The antibody fragment studied here covers a mostly helical surface of an HTH cro/C1-type domain-containing protein, where arginines and lysines lie among polar side chains and a few glutamates.

Target sequence: MSSQVRWSDLRDEYVEQAGGEAAFRSEKEQVLAELIGSRLAEIRRQRGLTQQQVADRMGVTKGRISQIERGKISGQDVVARFAVALGGQLHQAIYFDDGNIAAIA

Starting antibody Fv: VH: EVQLQQSGPELVKPGASVKISCKASGYTFTDYSINWVKQSPEKSLEWIGEMDPELLIITYNQNFKAKATLTVDQSSSTAYMQLKSLTSEDSAVYYCARLNDNLPVDDKYVMDVWGTGTTVTVSS VL: DIQMTQSPASLSASVGATVTITCRTSENIKDFLAWYQQRQGKSPQLLVYAASYLGDGVPSRFSGSGSGTQYSLKINSLQSEDVARYYCQHLYKDPLTFGGGTQLEIK

Predicted starting complex, target first:
Amino acid sequence: MSSQVRWSDLRDEYVEQAGGEAAFRSEKEQVLAELIGSRLAEIRRQRGLTQQQVADRMGVTKGRISQIERGKISGQDVVARFAVALGGQLHQAIYFDDGNIAAIA
Amino acid sequence: EVQLQQSGPELVKPGASVKISCKASGYTFTDYSINWVKQSPEKSLEWIGEMDPELLIITYNQNFKAKATLTVDQSSSTAYMQLKSLTSEDSAVYYCARLNDNLPVDDKYVMDVWGTGTTVTVSS
Amino acid sequence: DIQMTQSPASLSASVGATVTITCRTSENIKDFLAWYQQRQGKSPQLLVYAASYLGDGVPSRFSGSGSGTQYSLKINSLQSEDVARYYCQHLYKDPLTFGGGTQLEIK
Repeated sequence: MSSQVRWSDLRDEYVEQAGGEAAFRSEKEQVLAELIGSRLAEIRRQRGLTQQQVADRMGVTKGRISQIERGKISGQDVVARFAVALGGQLHQAIYFDDGNIAAIA
Repeated sequence: EVQLQQSGPELVKPGASVKISCKASGYTFTDYSINWVKQSPEKSLEWIGEMDPELLIITYNQNFKAKATLTVDQSSSTAYMQLKSLTSEDSAVYYCARLNDNLPVDDKYVMDVWGTGTTVTVSS
Repeated sequence: DIQMTQSPASLSASVGATVTITCRTSENIKDFLAWYQQRQGKSPQLLVYAASYLGDGVPSRFSGSGSGTQYSLKINSLQSEDVARYYCQHLYKDPLTFGGGTQLEIK
């Protein structure tokens, strides 16, 4: 009988080699989140808004805005709420080879 | 009063592991990240990494990725750092520190509160 | 990595003197700069954040200044309790790095 190696056992080994669960998951995603956060901060400054003003509009602390701008982003809903607080709207679209653009949200 | 209370000194043998605790009090634990810093016997300071206890996002200094593992227990407001495969070069004082990014100055942050320190001594 | 060159490495001055510790950086850190004081056998304590803002409870004889790649910590009216090791740190990008430290003594 061959011993069976479950994916959960292999996954645990890979996670340990990568330095833990969050590290295994996060390296590429964290770079992207940091770029997004940095861009949100740049847009906020371009619109003449302080972190406190955005925080007030989102119903969070200034520290939370700072964390988002550093890339501590839980999901796209946070980015959408930030966009509303900036006075805008987060927009997603599909670009087709024939030049058509379809908005999703 | 904001405090970071660390576990006591560790005397360990080469090749062992140690887990250092950092218990936070006086503030909402998940509102601020916890950073870890190594102070060598020669007094140099090295940043080890950052743990965001709300989202469980960890950022490591590349030099410590194979050495350190950062975890938290949100329910007890406690951050942990495990150091593995200890050698004499790991003998140091280890600090946790709170990163404060809720300052009255936009875009800035600082390690405003430091833990009590945990001395790790690796002996043959 | 951003290199932090702190000087002097050690310094001795009389009570009442004014002293200055400098921190040079290998790239512009845009005032993401902190100064810490560490007394013998104690944890570091915040002195200055964002290059020039004093931490809570820090005596006004301490001041931070500078911008870009050069920053300074100034201690006016030096007192005996100021004997400590002082560190600069940037918080501009990962990895966060510290200056080598300055040991201040009273002569």

All structures and outcomes come from computational prediction, not laboratory measurement. HC and LC mark the binder's heavy and light chains, each numbered sequentially, and residues without a chain label belong to the target. Each candidate is compared with its parent, the best design up to that point.

What happens when HC Asp52 to Leu and HC Leu55 to Pro are made together in CDR-H2?

Result: The modelled interface improves, and both mutations are kept. HC Asp52 lay against Lys72, and HC Leu55 against Lys72 and Ser74. Both replacements instead touch Ile73, and the new leucine also reaches Gln67. Among other shifts, the HC Glu54 backbone gains a hydrogen bond to Arg64. Nonpolar contact with Ile73 may help, though neither mutation can be credited alone.

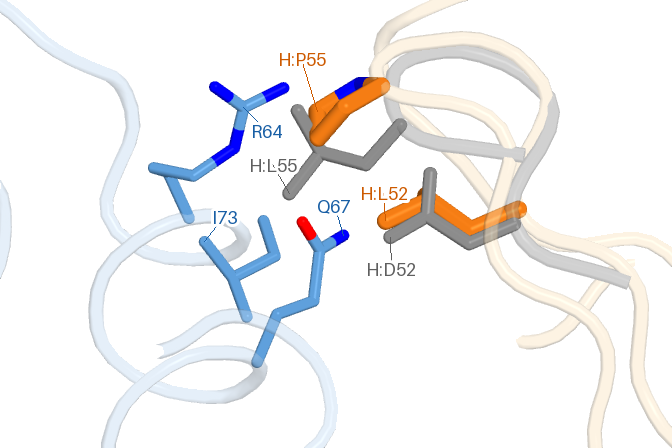
HC Asp52 to Leu and HC Leu55 to Pro are overlaid in the new pose near Arg64, Gln67 and Ile73, with old side chains gray, new ones orange and target residues blue. Only one of the repeated predictions is pictured each time, with dashes for its possible hydrogen bonds; the description keeps to bonds found in a majority of the models.

How does HC Asp107 to Glu, in CDR-H3, fare?

Result: It ranks higher and becomes the parent. Glutamate keeps the salt bridges to Arg44 and Arg45 and the backbone hydrogen bond to Gln51, while adding packing against Arg44 and Gln51. Its longer side chain also no longer puts a negative charge near Glu69, which probably eases repulsion.

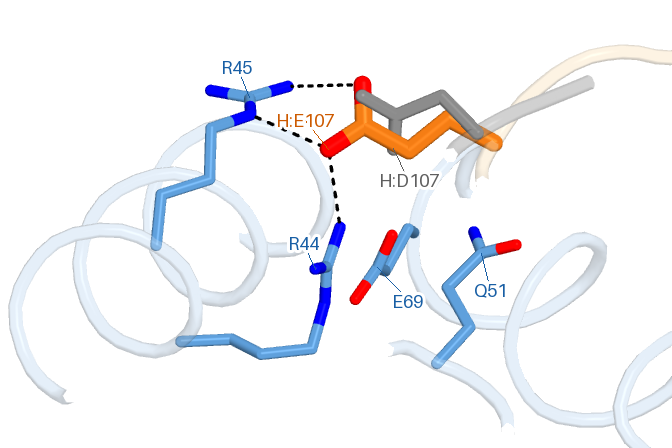
HC Asp107 to Glu is shown with Arg44, Arg45, Gln51 and Glu69.

What follows from HC Pro55 to Ile and HC Ile58 to Thr in CDR-H2, with HC Asn102 to Thr and HC Glu107 to Asn in CDR-H3?

Result: The calculation strongly disfavors this set. Neutral HC Asn107 bonds to Gln51 but gives up the arginine salt bridges. HC Thr102 loses the hydrogen bond to the Gly63 backbone, HC Ile55 leaves Ile73, and the binder shifts. The missing charge is one plausible cause among several.

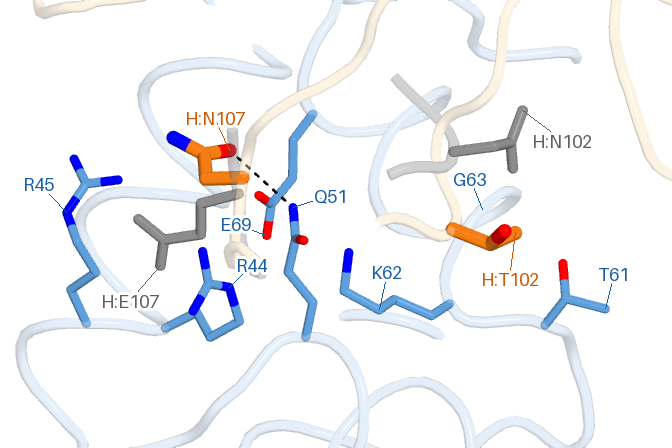
HC Glu107 to Asn and HC Asn102 to Thr appear with Arg44, Arg45, Gln51 and Gly63.

What about HC Leu56 to Phe in CDR-H2, plus HC Leu99 to Tyr, HC Asp101 to Arg and HC Glu107 to Ser in CDR-H3?

Result: This candidate ranks far lower, with no reliable placement on the target. In the parent, HC Asp101 pairs with Arg70, and HC Glu107 with Arg44 and Arg45. Reversing one charge and removing the other probably suits this basic surface poorly, although the new aromatic rings may also interfere.

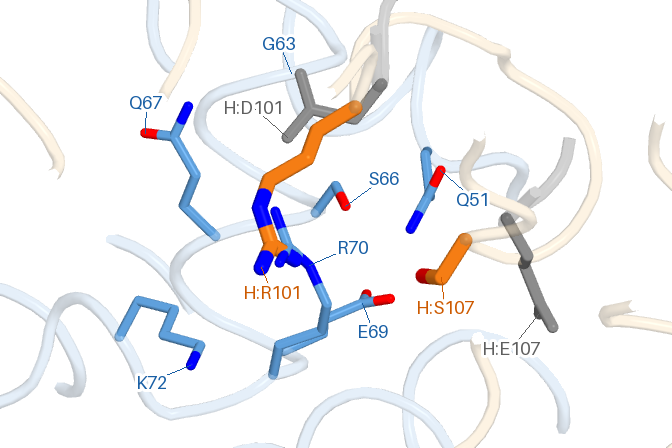
HC Asp101 to Arg and HC Glu107 to Ser are superimposed on the parent's pose near Gln51, Ser66 and Arg70.

Does HC Tyr109 to His, in CDR-H3, change the prediction?

Result: The modelled interface deteriorates, so tyrosine stays. Either ring rests against Arg70, and the contacts do not explain the difference.

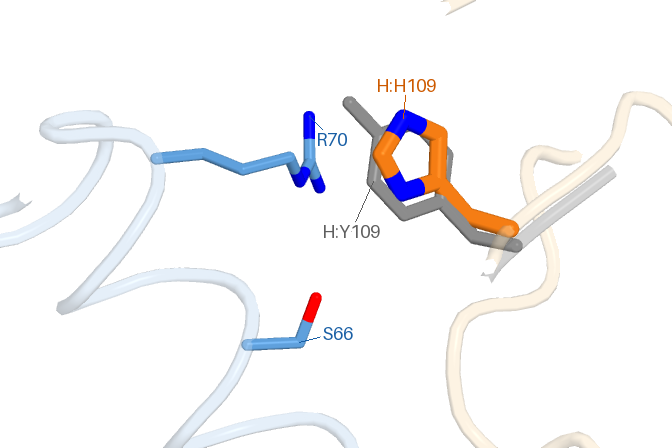
HC Tyr109 to His is shown beside Ser66 and Arg70.

How do HC Leu56 to Ile, HC Asn102 to Tyr and HC Glu107 to Asp perform alongside LC Phe32 to His in CDR-L1?

Result: Together they are predicted to boost binding, and all are carried forward. Where asparagine bonded to the Gly63 backbone, HC Tyr102 lies against Thr61 and Gly63 and hydrogen-bonds to Thr61. HC Asp107 retains the arginine salt bridges but is again near Glu69. HC Ile56 loses contact with Ala22, and neither residue at LC 32 consistently meets the target. Elsewhere, HC Thr59 and HC Tyr60 pick up Gln30. The new tyrosine may contribute, and the gain need not mean that returning to aspartate helps.

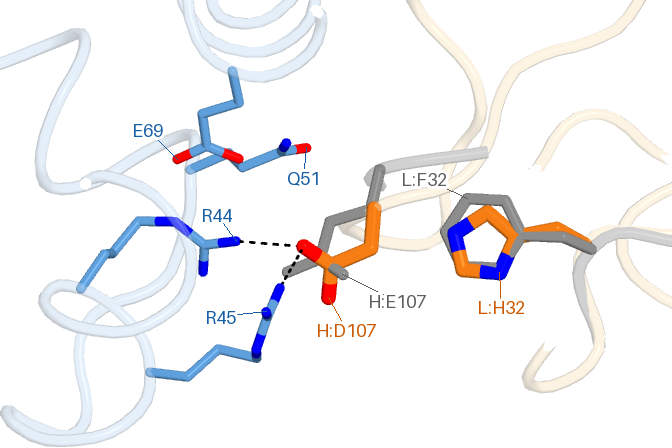
HC Glu107 to Asp and LC Phe32 to His are drawn with target residues Arg44, Arg45, Gln51 and Glu69.

What does HC Tyr102 to Ser do by itself?

Result: Serine ranks lower. It bonds to the Gly63 backbone, as asparagine did, but lacks the ring's packing and the bond to Thr61. Neighboring HC Asp101 also loses hydrogen bonds to Lys62 and Ser66, suggesting that tyrosine helps seat this stretch of CDR-H3.

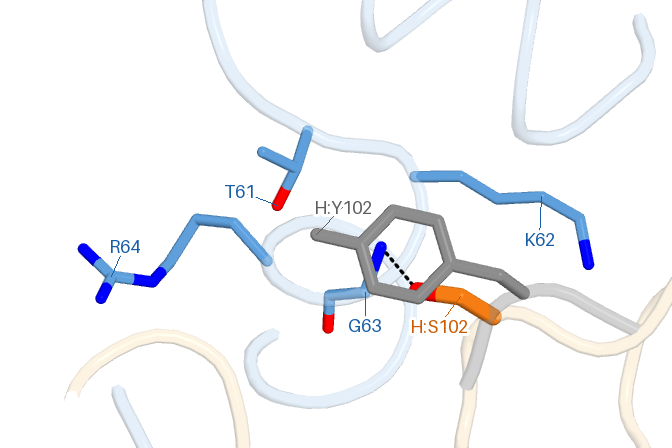
HC Tyr102 to Ser appears beside Thr61, Lys62, Gly63 and Arg64.

What is the effect of HC Asp31 to Ser in CDR-H1, HC Pro55 to Asp and HC Ile57 to Val in CDR-H2, and LC Asp94 to Arg in CDR-L3?

Result: The combination is predicted to diminish binding. LC Arg94 replaces a like-charge approach to Glu34 with salt bridges to Glu27 and Glu34, HC Asp55 pairs with Arg64, and HC Ser31 preserves the backbone bond to Gln67. However, the smaller HC Val57 no longer reaches Ile73, and HC Tyr102 loses its bond to Thr61. Such losses may outweigh the new charge pairs.

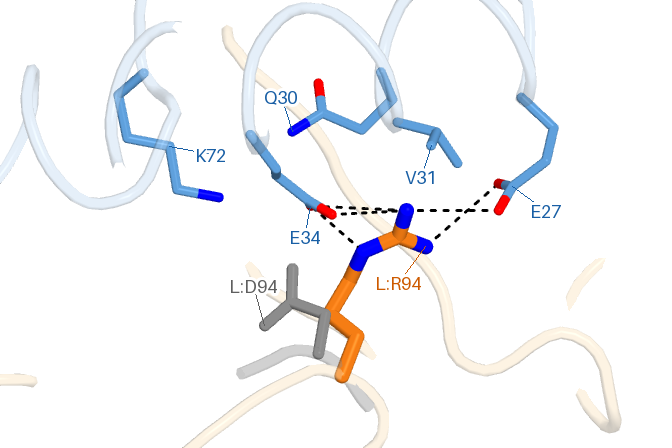
LC Asp94 to Arg is shown with Glu27, Gln30, Glu34 and Lys72.

Where does HC Tyr102 to Asn with HC Asp106 to Met, both in CDR-H3, rank?

Result: It ranks far below the parent, and its binding position is uncertain. The parent's HC Asp106 forms a salt bridge with Arg44, fits against Thr50 and Gln51, and hydrogen-bonds to the Gln51 backbone. Methionine cannot reproduce that charged interaction, but removing the tyrosine may share the blame.

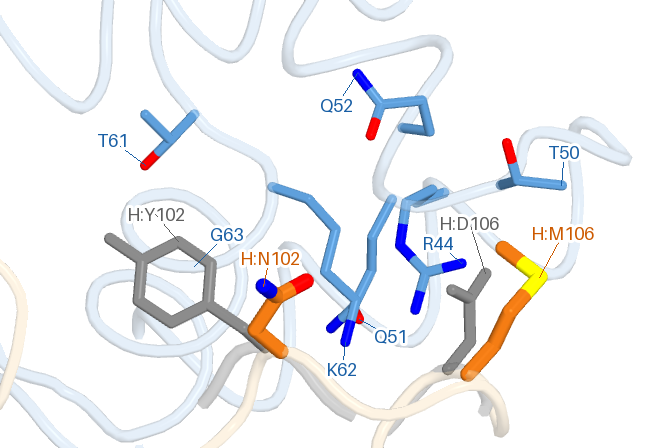
HC Asp106 to Met and HC Tyr102 to Asn are overlaid on the parent's pose near Arg44, Gln51 and Thr61.

What happens with HC Asp101 to Tyr alone?

Result: The modelled interface deteriorates sharply. Tyrosine still touches Gly63, Ser66 and Gln67, but packing and a hydrogen bond replace the salt bridge to Arg70, and the bonds to Lys62 and Ser66 disappear. Although Arg70 gains LC Asp94 as a partner, this site appears to need a compact acid.

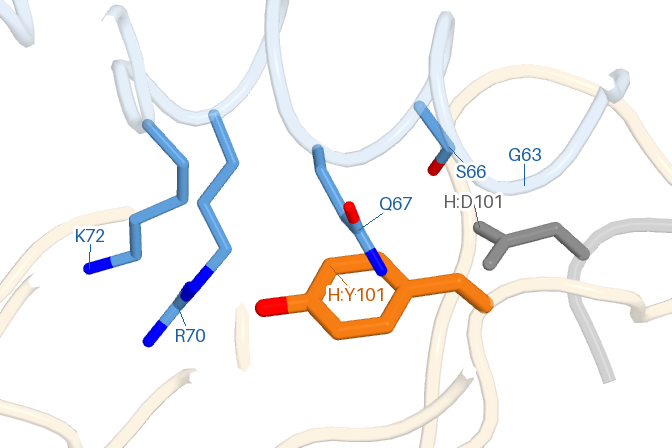
HC Asp101 to Tyr is drawn among Gly63, Ser66, Gln67 and Arg70.

How does the calculation treat HC Asp106 to Leu with LC Asp94 to Glu?

Result: The pair is heavily disfavored and yields no dependable pose. Leucine is branched like aspartate but cannot pair with Arg44 or accept a side-chain hydrogen bond from the Gln51 backbone. That seems a likelier cause than the LC mutation, which conserves the charge near Glu34, though the two are not separated.

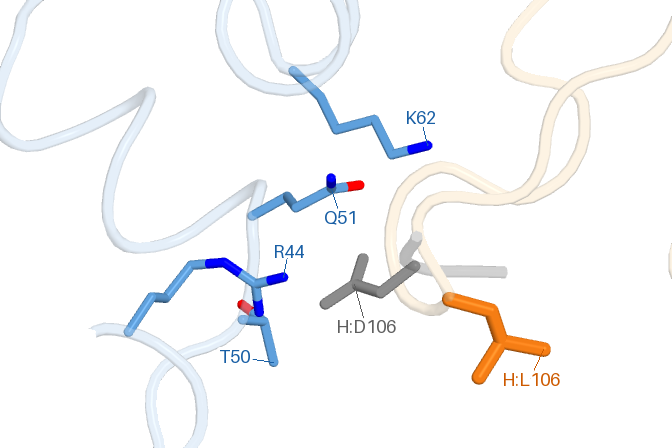
HC Asp106 to Leu is placed on the parent's pose beside Arg44, Thr50, Gln51 and Lys62.

What comes of HC Pro55 to Glu in CDR-H2 with HC Lys108 to Val in CDR-H3?

Result: This candidate ranks lower. Proline rested against Arg64 and Ser74, whereas glutamate makes a salt bridge to the first and a hydrogen bond to the second. Either residue at HC 108 only grazes Lys62 and Ser66, but HC Val105 loses its backbone bond to Lys62. Altered loop shape may cost more than the added salt bridge returns.

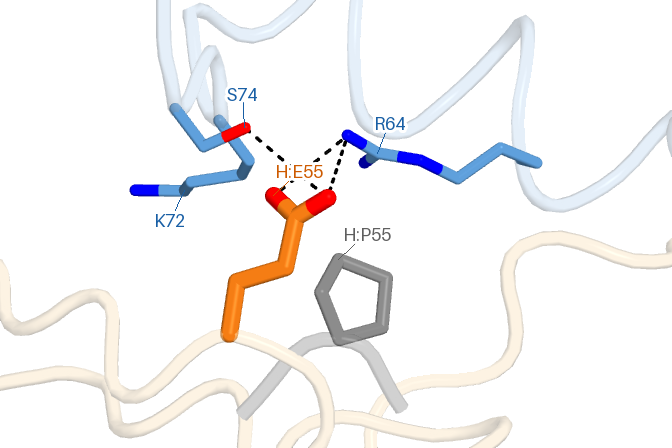
HC Pro55 to Glu appears with Arg64, Lys72 and Ser74.

What if HC Leu52 to Phe joins the CDR-H3 mutations HC Leu103 to Tyr, HC Val105 to Pro and HC Asp106 to Ser?

Result: Binding is predicted to diminish greatly, and the complex is too uncertain for its contacts to be read. Serine removes the charge facing Arg44. Proline could distort the stretch where the HC Leu103 and HC Val105 backbones bond to Lys62, and phenylalanine could crowd Gln67 and Lys72.

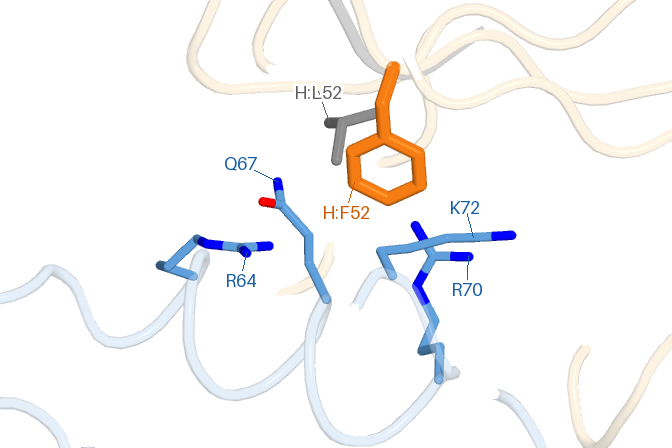
HC Leu52 to Phe is superimposed on the parent's pose near Arg64, Gln67, Arg70 and Lys72.

How does HC Asp101 to Tyr fare when paired with HC Asp106 to Thr?

Result: The candidate ranks much lower, and the binder moves on the target. HC Tyr101 again hydrogen-bonds to Arg70 in place of a salt bridge. HC Thr106 leaves Arg44, Thr50 and Gln51, making a backbone bond to Lys62 instead. Since the tyrosine alone is very costly, the threonine's share is unknown.

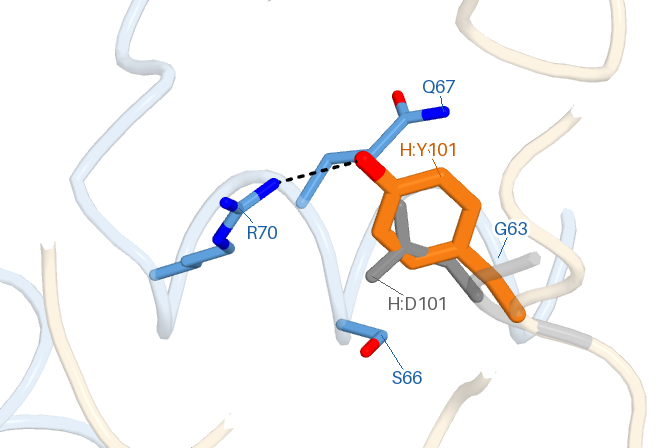
HC Asp101 to Tyr is shown against Gly63, Ser66, Gln67 and Arg70.

What do HC Thr59 to Leu, HC Leu103 to Trp, HC Asp106 to Gln and HC Asp107 to Trp do together?

Result: They are strongly disfavored by the calculation, which finds no trustworthy arrangement. The acids facing Arg44 and Arg45 are gone, as is the hydroxyl of HC Thr59, a CDR-H2 residue that hydrogen-bonded to Lys72. Lost charge and added bulk are both plausible causes.

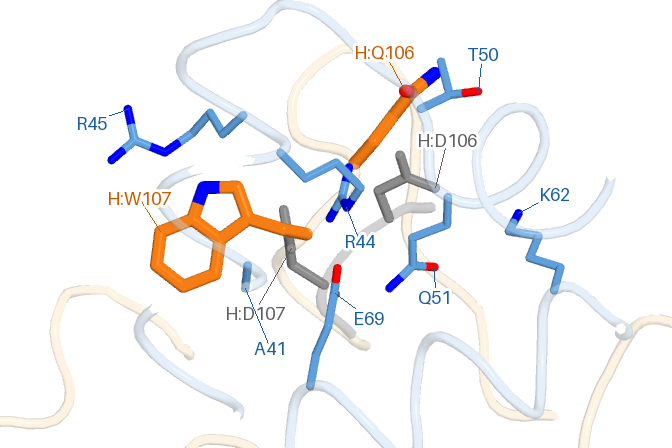
HC Asp107 to Trp and HC Asp106 to Gln appear with Arg44, Arg45, Thr50 and Gln51.

The best design overall is the candidate that introduces HC Tyr102. It ranks far above the start, has a confidently predicted interface, and also carries HC Leu52, HC Pro55, HC Ile56 and LC His32.

Final sequence: VH: EVQLQQSGPELVKPGASVKISCKASGYTFTDYSINWVKQSPEKSLEWIGEMLPEPIIITYNQNFKAKATLTVDQSSSTAYMQLKSLTSEDSAVYYCARLNDYLPVDDKYVMDVWGTGTTVTVSS VL: DIQMTQSPASLSASVGATVTITCRTSENIKDHLAWYQQRQGKSPQLLVYAASYLGDGVPSRFSGSGSGTQYSLKINSLQSEDVARYYCQHLYKDPLTFGGGTQLEIK

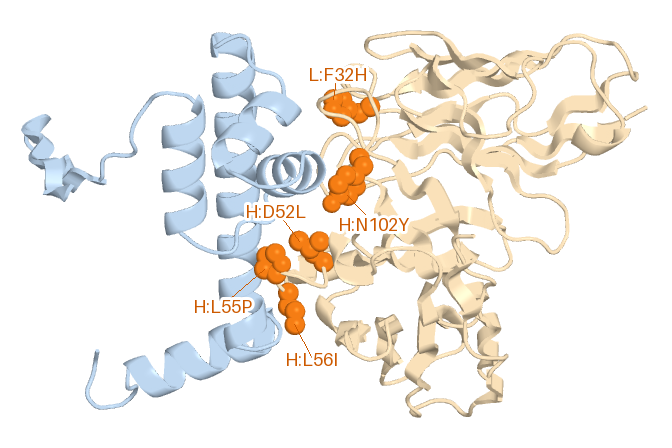
The whole final complex shows the target in pale blue, the binder in pale orange and side chains that differ from the start as orange spheres.

Against this target, the predictions favor an acidic CDR-H3 facing Arg44, Arg45 and Arg70. At HC 101, aspartate is strongly preferred to tyrosine. HC 107 takes either acid, with glutamate ahead in the direct comparison. Every candidate lacking HC Asp106 ranks far lower, although that residue is never changed alone.

Around these acids, the predictions favor tyrosine at HC 102 against Thr61 and Gly63, and at HC 109 against Arg70. In CDR-H2 they favor the nonpolar pair HC Leu52 and HC Pro55, near Gln67 and the loop from Lys72 to Ser74. They argue against neutralizing or reversing the CDR-H3 acids, and against adding salt bridges elsewhere at the expense of existing packing and backbone hydrogen bonds.